A binder for the PqqD family protein from Knoellia faced a problem of mixed chemistry. The site lay along β-strands in which leucine, isoleucine and valine were interspersed with charged residues, so a partner had to cover nonpolar side chains while accommodating both acids and bases. The starting design was a minibinder of 70 residues.

Target sequence: MKVQRRQDQVVDWLSRDGETIVLARRSIVRLSDVGAAVFALTERPVDIEDLARGLEAEFGPPGSGSALAATTDAVTELVRHGVVRRSE

Starting binder sequence: MSRAERIRALAREIAELAERRGAEDFYLRETPDGWELALNPDGPPERFSEESAERDFEILFEILERAEER

Computed backbone of the complex, before any changes:
């Protein structure tokens, strides 16, 4: 499974003072630090397992559960907002 | 001007810019814990704490202003 930023939906974004806000065509999303990392890492399609390794490297392992499960939850949140999509 | 008043003023500017972009379903509401904002009422609203709202709304205003200029 791959994850990619919805380039067709993202209009602009700005990071300032530890905050990242994304303007999509019909939504405004404030990203957490993990969400911002997902956003940055998914400019091109990335395997979800590779994404999980990248997030674990940046933030350390999650407090509970697996890194893949935590990454899947973060991706699900961004998919719900229309910022990223899953593919095959 | 108080922080709350500055935030409300920014919120009005944001609403005007969003409306010009065709965000007919724009929603911005003050809550006990801060603010809620949505461009799409069918999606989840974004939440902003009172502590971060002024900075976040300044960022959002800048994004919307840049998008209008294009």
């Amino acid at each position: 499974m791959k994850v990619q930023r919805r380039q067709d939906q993202v209009v602009d974004w700005l990071s300032r003072d530890g905050e990242t806000i994304v303007l999509a065509r019909r939504s405004i999303v404030r990203l957490s630090d993990v969400g911002a990392a997902v956003f940055a890492l998914t400019e091109r399609p990335v395997d979800i397992e590779d994404l999980a390794r990248g997030l674990e490297a940046e933030f350390g392992p999650p407090g509970s559960g697996s890194a893949l499960a935590a990454t899947t939850d973060a991706v699900t949140e961004l998919v719900r907002h229309g910022v990223v999509r899953r593919s095959e | 001007m108080s922080r709350a008043e500055r935030i409300r003023a920014l919120a009005r500017e944001i609403a005007e810019l969003a409306e010009r972009r065709g965000a007919e379903d724009f929603y911005l509401r003050e809550t006990p814990d801060g603010w809620e904002l949505a461009l799409n009422p069918d999606g989840p609203p974004e939440r902003f704490s009172e502590e971060s709202a002024e900075r976040d709304f300044e960022i959002l205003f800048e994004i919307l202003e840049r998008a209008e200029e294009r």

All structures and binding effects described here were computed, not measured. Each variant was compared with its parent, the best design up to that point, and all mutations were in the binder.

## Variant 1: E62R

Binder E62, in helix 2, lay against target L14 and formed a salt bridge with target R16. Upon its mutation to arginine, the complex was predicted to form less readily. The variant could not be placed reliably on the target, plausibly because an attraction to R16 had become a repulsion. The parent was kept.

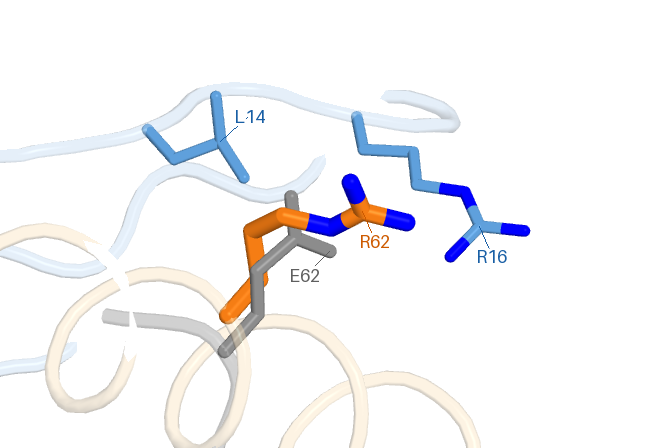
E62R near target L14 and R16, with the old side chain gray, the new one orange and target residues blue. These views use one predicted model apiece and draw its polar contacts as dashes; the text goes by what most predictions agree on, which may be fewer bonds.

## Variant 2: L39V and L60W

Binder loop residue L39 touched target R26, S27 and I28, and L60 in helix 2 also met I28. It seemed that L39V with L60W left predicted affinity lower, and the pair was dropped. No dependable binding geometry emerged. Tryptophan may have been too bulky beside I28, although the two mutations were not separated.

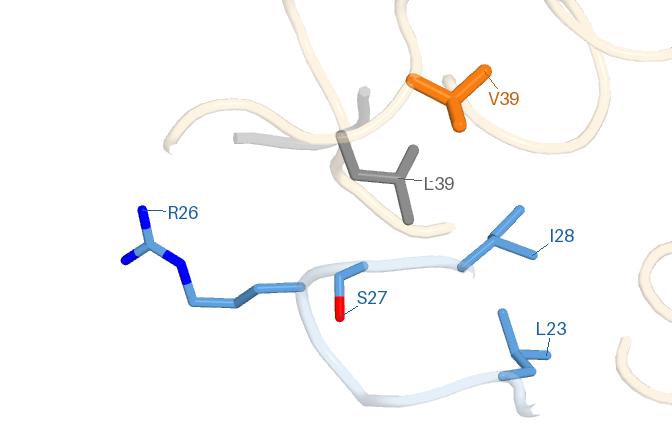
L39V among target L23, R26, S27 and I28.

## Variant 3: R47A

Binder R47, in strand 3, made a backbone hydrogen bond to target R30. With alanine there, modelled binding suffered, so arginine stayed. The variant's position on the target was uncertain. Since alanine can make the same backbone bond, the contacts did not explain the loss.

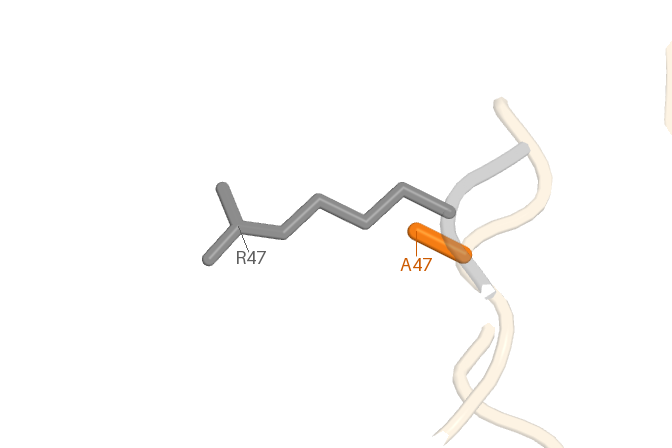
R47A, with no target residue near enough to be drawn.

## Variant 4: R47D and D56K

Binder R47, bonded through its backbone to target R30, was changed together with D56 in helix 2. That aspartate touched target I21 and paired with R30, but also sat near the like-charged target E19. The predicted effect was to reduce binding, and the parent stood. No convincing complex was found. Lysine might have suited E19, but it probably repelled R30; the mutation at position 47 could also have contributed.

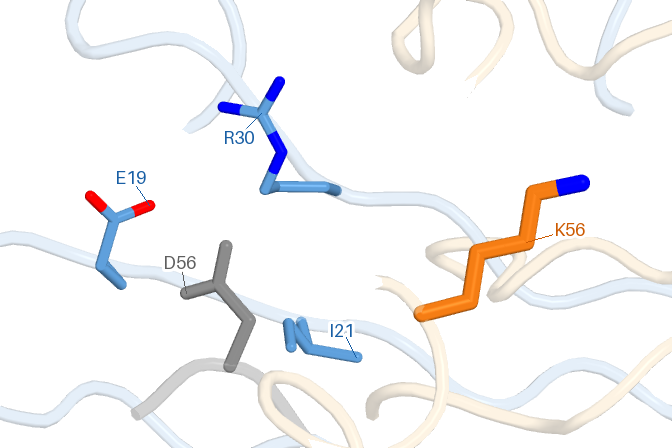
D56K laid onto the parent's pose, beside target E19, I21 and R30.

## Variant 5: P44K and I63E

Binder loop residue P44 rested on target H81, while I63 in helix 2 nestled among target W13, L14, I21 and L23. If P44K and I63E were made, the prediction ran, binding would probably be compromised. The variant had no well-defined placement and was discarded. Burying a carboxylate among nonpolar groups is costly, which made I63E the likelier cause, though an unproven one.

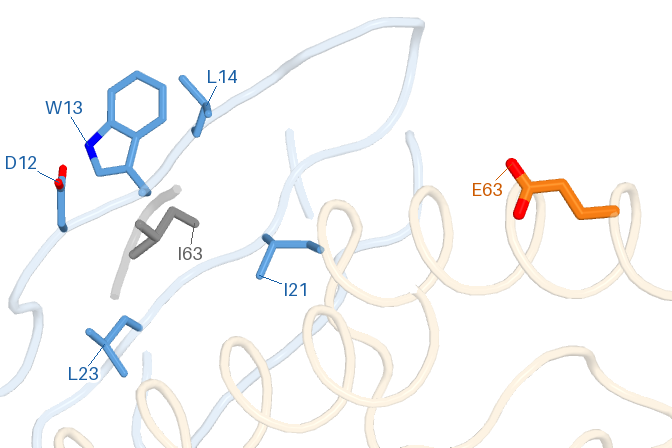
I63E laid onto the parent's pose, among target D12, W13, L14, I21 and L23.

## Variant 6: L37V and L39V

Binder L37, in strand 2, contacted target I28, and L39 lay across target R26, S27 and I28. Upon shortening both to valine, the modelled complex formed more readily, and this variant became the parent.

V39 kept the same neighbours, whereas V37 only grazed I28. Elsewhere, binder P44 left target H81 and binder L64 left target L23. These losses did not explain the gain, though smaller side chains may have let the binder settle differently. The result also cast suspicion on L60W in variant 2.

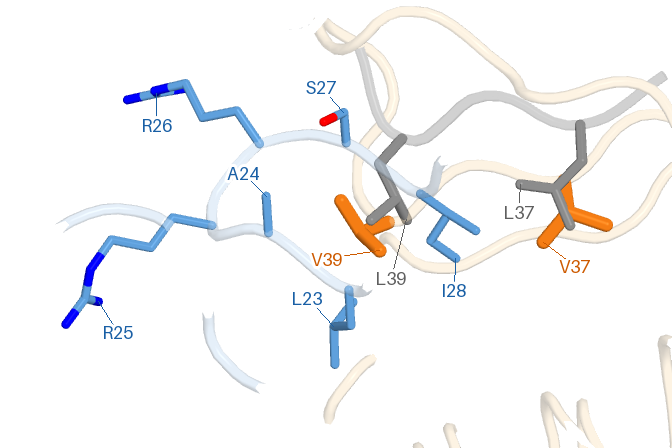
L37V and L39V beside target L23, A24, R25, R26, S27 and I28.

## Variant 7: R55H

Binder R55, in helix 2, had initially paired with target D17 but now formed a salt bridge with target E19. Histidine appeared to leave computed affinity about where it was, and it was not adopted. H55 lay against target R16, D17 and E19, and this broader contact perhaps offset the lost salt bridge.

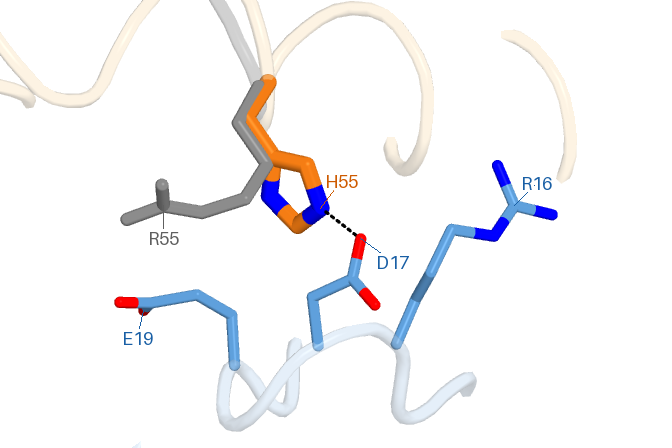
R55H beside target R16, D17 and E19.

## Variant 8: E46D and I63R

Binder E46, in strand 3, ran along target I28, V29 and R30, while I63 touched target D12, W13, L14, I21 and L23. In the case of E46D with I63R, predicted binding suffered badly, and neither was retained. The binder found no reliable orientation. As in variant 5, a charge at position 63 probably disrupted a largely nonpolar contact, although shortening E46 may have added to the damage.

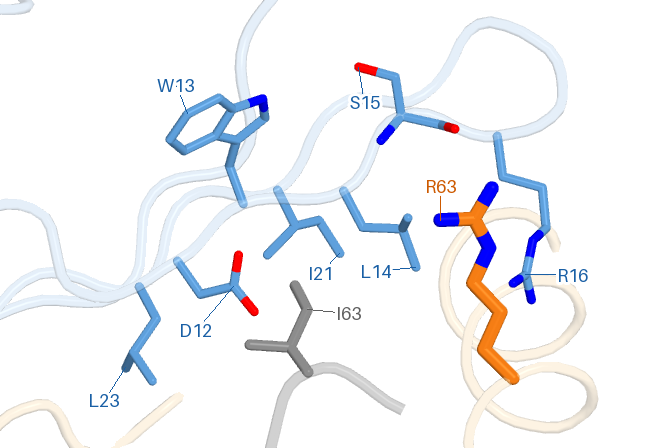
I63R laid onto the parent's pose, with target D12, W13, L14, S15, R16, I21 and L23.

## Variant 9: R55Y and R66M

Two arginines of the binder's helix 2 were replaced. R55 had paired with target E19, and R66 had paired with target D12 while hydrogen bonding to the backbone of target W13. What the variant did to expected binding was reduce it greatly, so both arginines remained. Its contacts could not be assigned with confidence. Because position 55 had tolerated histidine, suspicion fell on methionine, which could make neither polar interaction of R66, but tyrosine was not cleared.

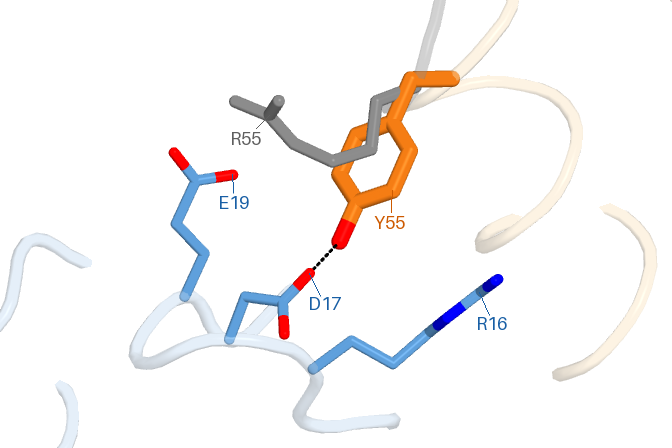
R55Y near target R16, D17 and E19.

## Variant 10: R66H

Here binder R66, the partner of target D12 and W13, was mutated alone. With histidine in its place, binding would probably be compromised, according to the prediction, and the parent was kept. No trustworthy complex resulted. Shorter and mostly uncharged, histidine presumably could not engage both the carboxylate and the backbone.

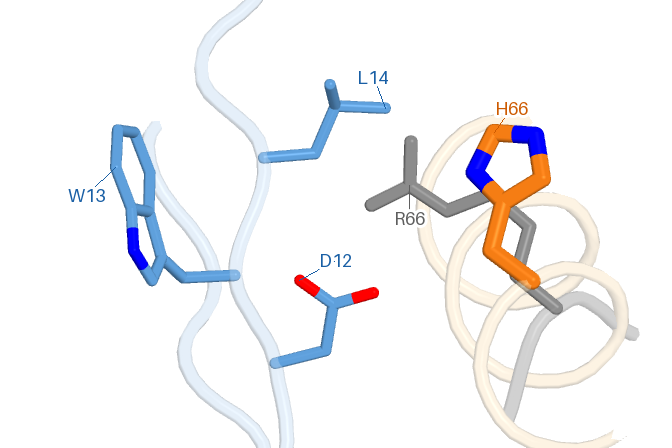
R66H beside target D12, W13 and L14.

## Variant 11: P44H and I59E

Binder P44 no longer had a steady target contact, whereas I59 in helix 2 pressed on target L14, R16 and I21. Upon mutation to histidine and glutamate respectively, the complex was predicted to form far less readily. The variant lacked a clear binding mode and was set aside. A charge against L14 and I21 was the likely fault, even with R16 nearby, though losing proline could also have altered the loop.

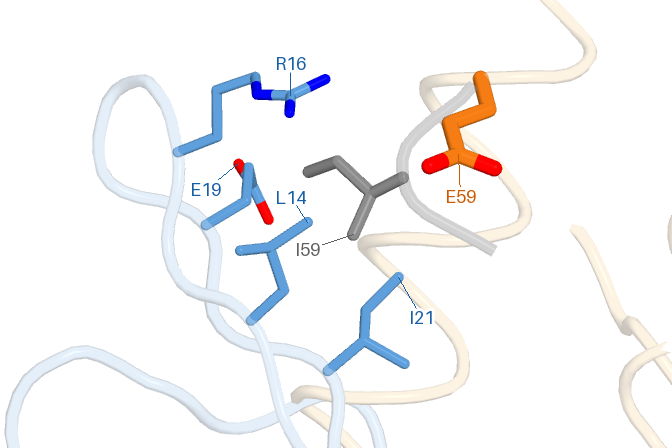
I59E laid onto the parent's pose, among target L14, R16, E19 and I21.

## Variant 12: G43A and L60I

Binder loop residue G43 had no persistent partner, and L60 touched target I28. It seemed that G43A with L60I left predicted affinity higher, and both were carried forward. I60 reached target I21 as well as I28, while A43 just brushed target R26. Isoleucine's branching may have fitted this nonpolar patch better, or alanine may have steadied the loop; neither could be credited alone.

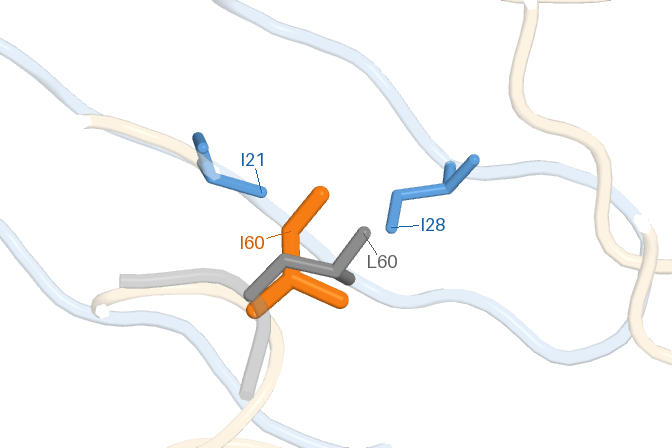
L60I with target I21 and I28.

## Variant 13: E46Y and E62D

Binder E46 lay along target I28, V29 and R30, now with a hydrogen bond to the R30 backbone. Binder E62 touched target L14 and paired with target R16. With E46Y and E62D, modelled binding suffered severely, and the glutamates stayed. No secure placement was obtained. Tyrosine may have broken the hydrogen bond, and aspartate may have fallen short of R16 despite keeping the charge.

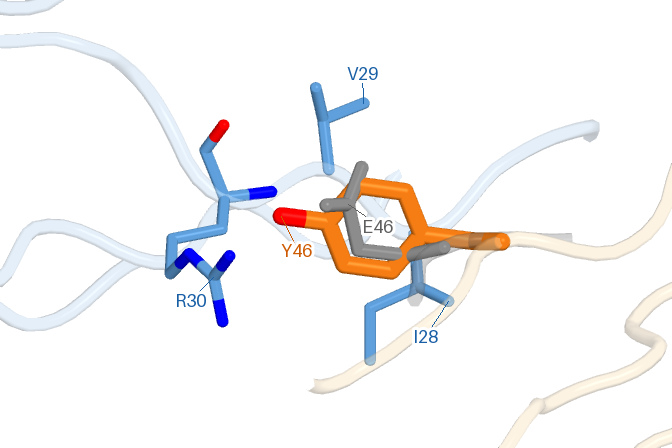
E46Y laid onto the parent's pose, along target I28, V29 and R30.

## Variant 14: A38Q

Binder A38, in strand 2, made only glancing contact with target I28. The effect of glutamine was to reduce predicted binding, so it was not kept. Q38 found no steady partner, although binder N40 came to rest on target R26. These small changes offered no clear explanation.

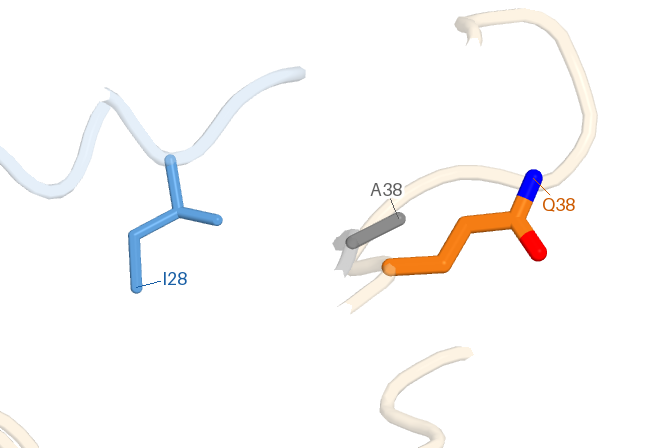
A38Q near target I28.

## Variant 15: E46I and R55N

Binder E46 contacted target I28 through R30 and bonded to the R30 backbone, while R55 paired with target E19. Were E46I and R55N made together, binding would be expected to be heavily compromised. The complex was poorly defined, and the parent stood. Isoleucine's side chain cannot hydrogen bond and asparagine cannot form a salt bridge, so either loss might have mattered.

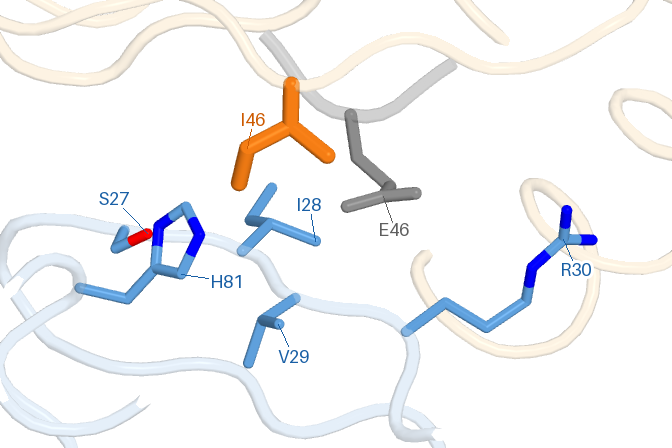
E46I with target S27, I28, V29, R30 and H81.

## Variant 16: A23F

Binder A23 sat in a loop, without lasting contact with the target. Upon its mutation to phenylalanine, the computed complex formed more readily, giving a new parent. The ring lay on target L23; meanwhile binder I63 picked up contact with target D12, and binder D56 ceased to rest against target E19. The larger side chain probably helped by covering nonpolar surface beyond alanine's reach.

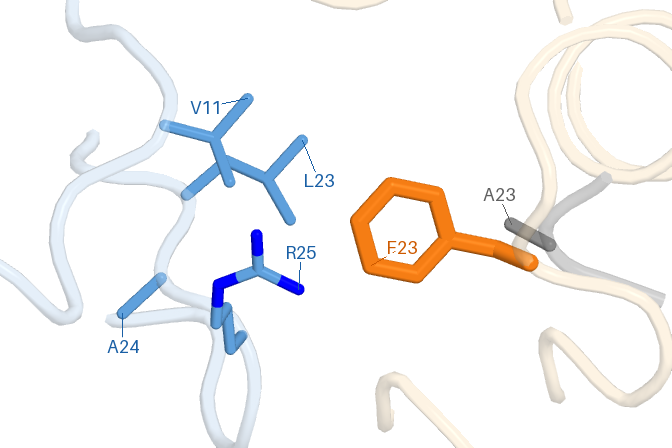
Binder A23F beside target V11, L23, A24 and R25.

## Variant 17: A67V

Binder A67, in the loop after helix 2, had no regular target partner. Valine appeared to leave predicted affinity higher, and it was carried forward. V67 touched target V11, and binder V39 recovered a contact with target I28 that had lapsed. The added methyl groups plausibly extended the nonpolar interface at its edge.

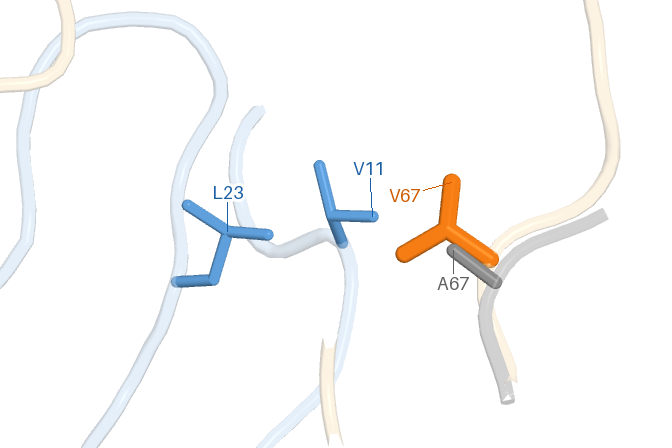
A67V near target V11 and L23.

## Variant 18: E62H and R66Y

Binder E62 met target L14 and R16, and R66 held target D12 and the W13 backbone. As for replacing them with histidine and tyrosine, predicted binding suffered greatly, and the pair was rejected. H62 made a hydrogen bond to R16, Y66 scarcely reached D12, and binder V39 lost target I28. The removal of both salt bridges probably accounted for the decline, consistent with variants 1 and 10.

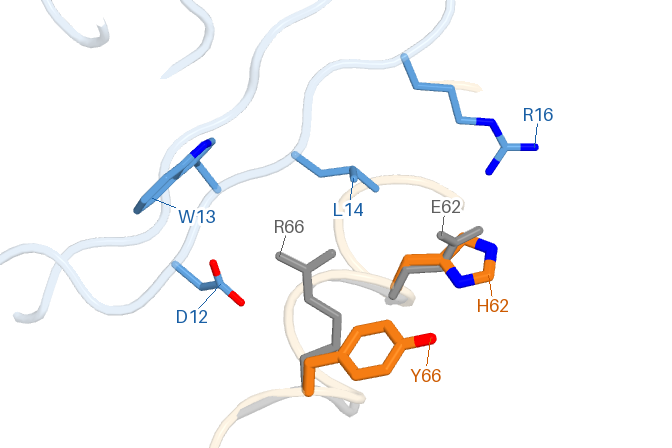
E62H and R66Y with target D12, W13, L14 and R16.

## Variant 19: F23A

Binder F23, which rested on target L23, was returned to alanine. What this did to modelled binding was reduce it, and phenylalanine was retained. The L23 contact vanished, as did those of binder V39 with target I28 and binder I63 with target D12. A new hydrogen bond from binder S52 to target R30 evidently did not compensate, supporting the inference that the ring's packing mattered.

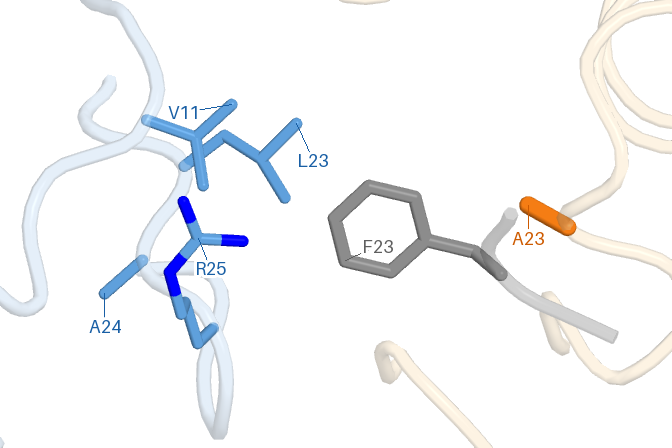
Binder F23A beside target V11, L23, A24 and R25.

## The resulting design

The best design was variant 17, which carried A23F, L37V, L39V, G43A, L60I and A67V. It was predicted to bind far better than the starting design, and its interface was modelled with confidence.

Final binder sequence: MSRAERIRALAREIAELAERRGFEDFYLRETPDGWEVAVNPDAPPERFSEESAERDFEIIFEILERVEER

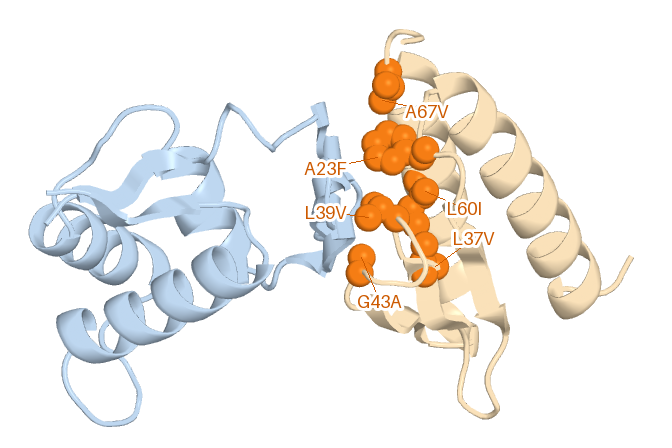
The final complex, with the target pale blue, the binder pale orange and side chains that differ from the start as orange spheres.

The predictions favored a nonpolar centre on the binder's helix 2, with isoleucines at 59, 60 and 63 covering target L14, I21, L23 and I28. Beside it they favored long, complementary charges: glutamate at 62 for target R16, and arginine at 66 for target D12 and the W13 backbone. In strand 3, binder E46 and R47 hydrogen bonded to target R30 and were best left alone, although E46 was never changed singly. Position 55 accepted histidine as well as arginine.

The predicted gains came from adjusting nonpolar side chains. They included a ring at binder position 23 against target L23, valine at 67 against target V11, the paired valines at 37 and 39 near target I28, and alanine at 43 together with isoleucine at 60. The predictions argued against disturbing the salt bridges at 62 and 66 and against glutamine at 38. On the less direct evidence of double mutants, they also favored avoiding charges at 59 and 63, lysine at 56 and tryptophan at 60.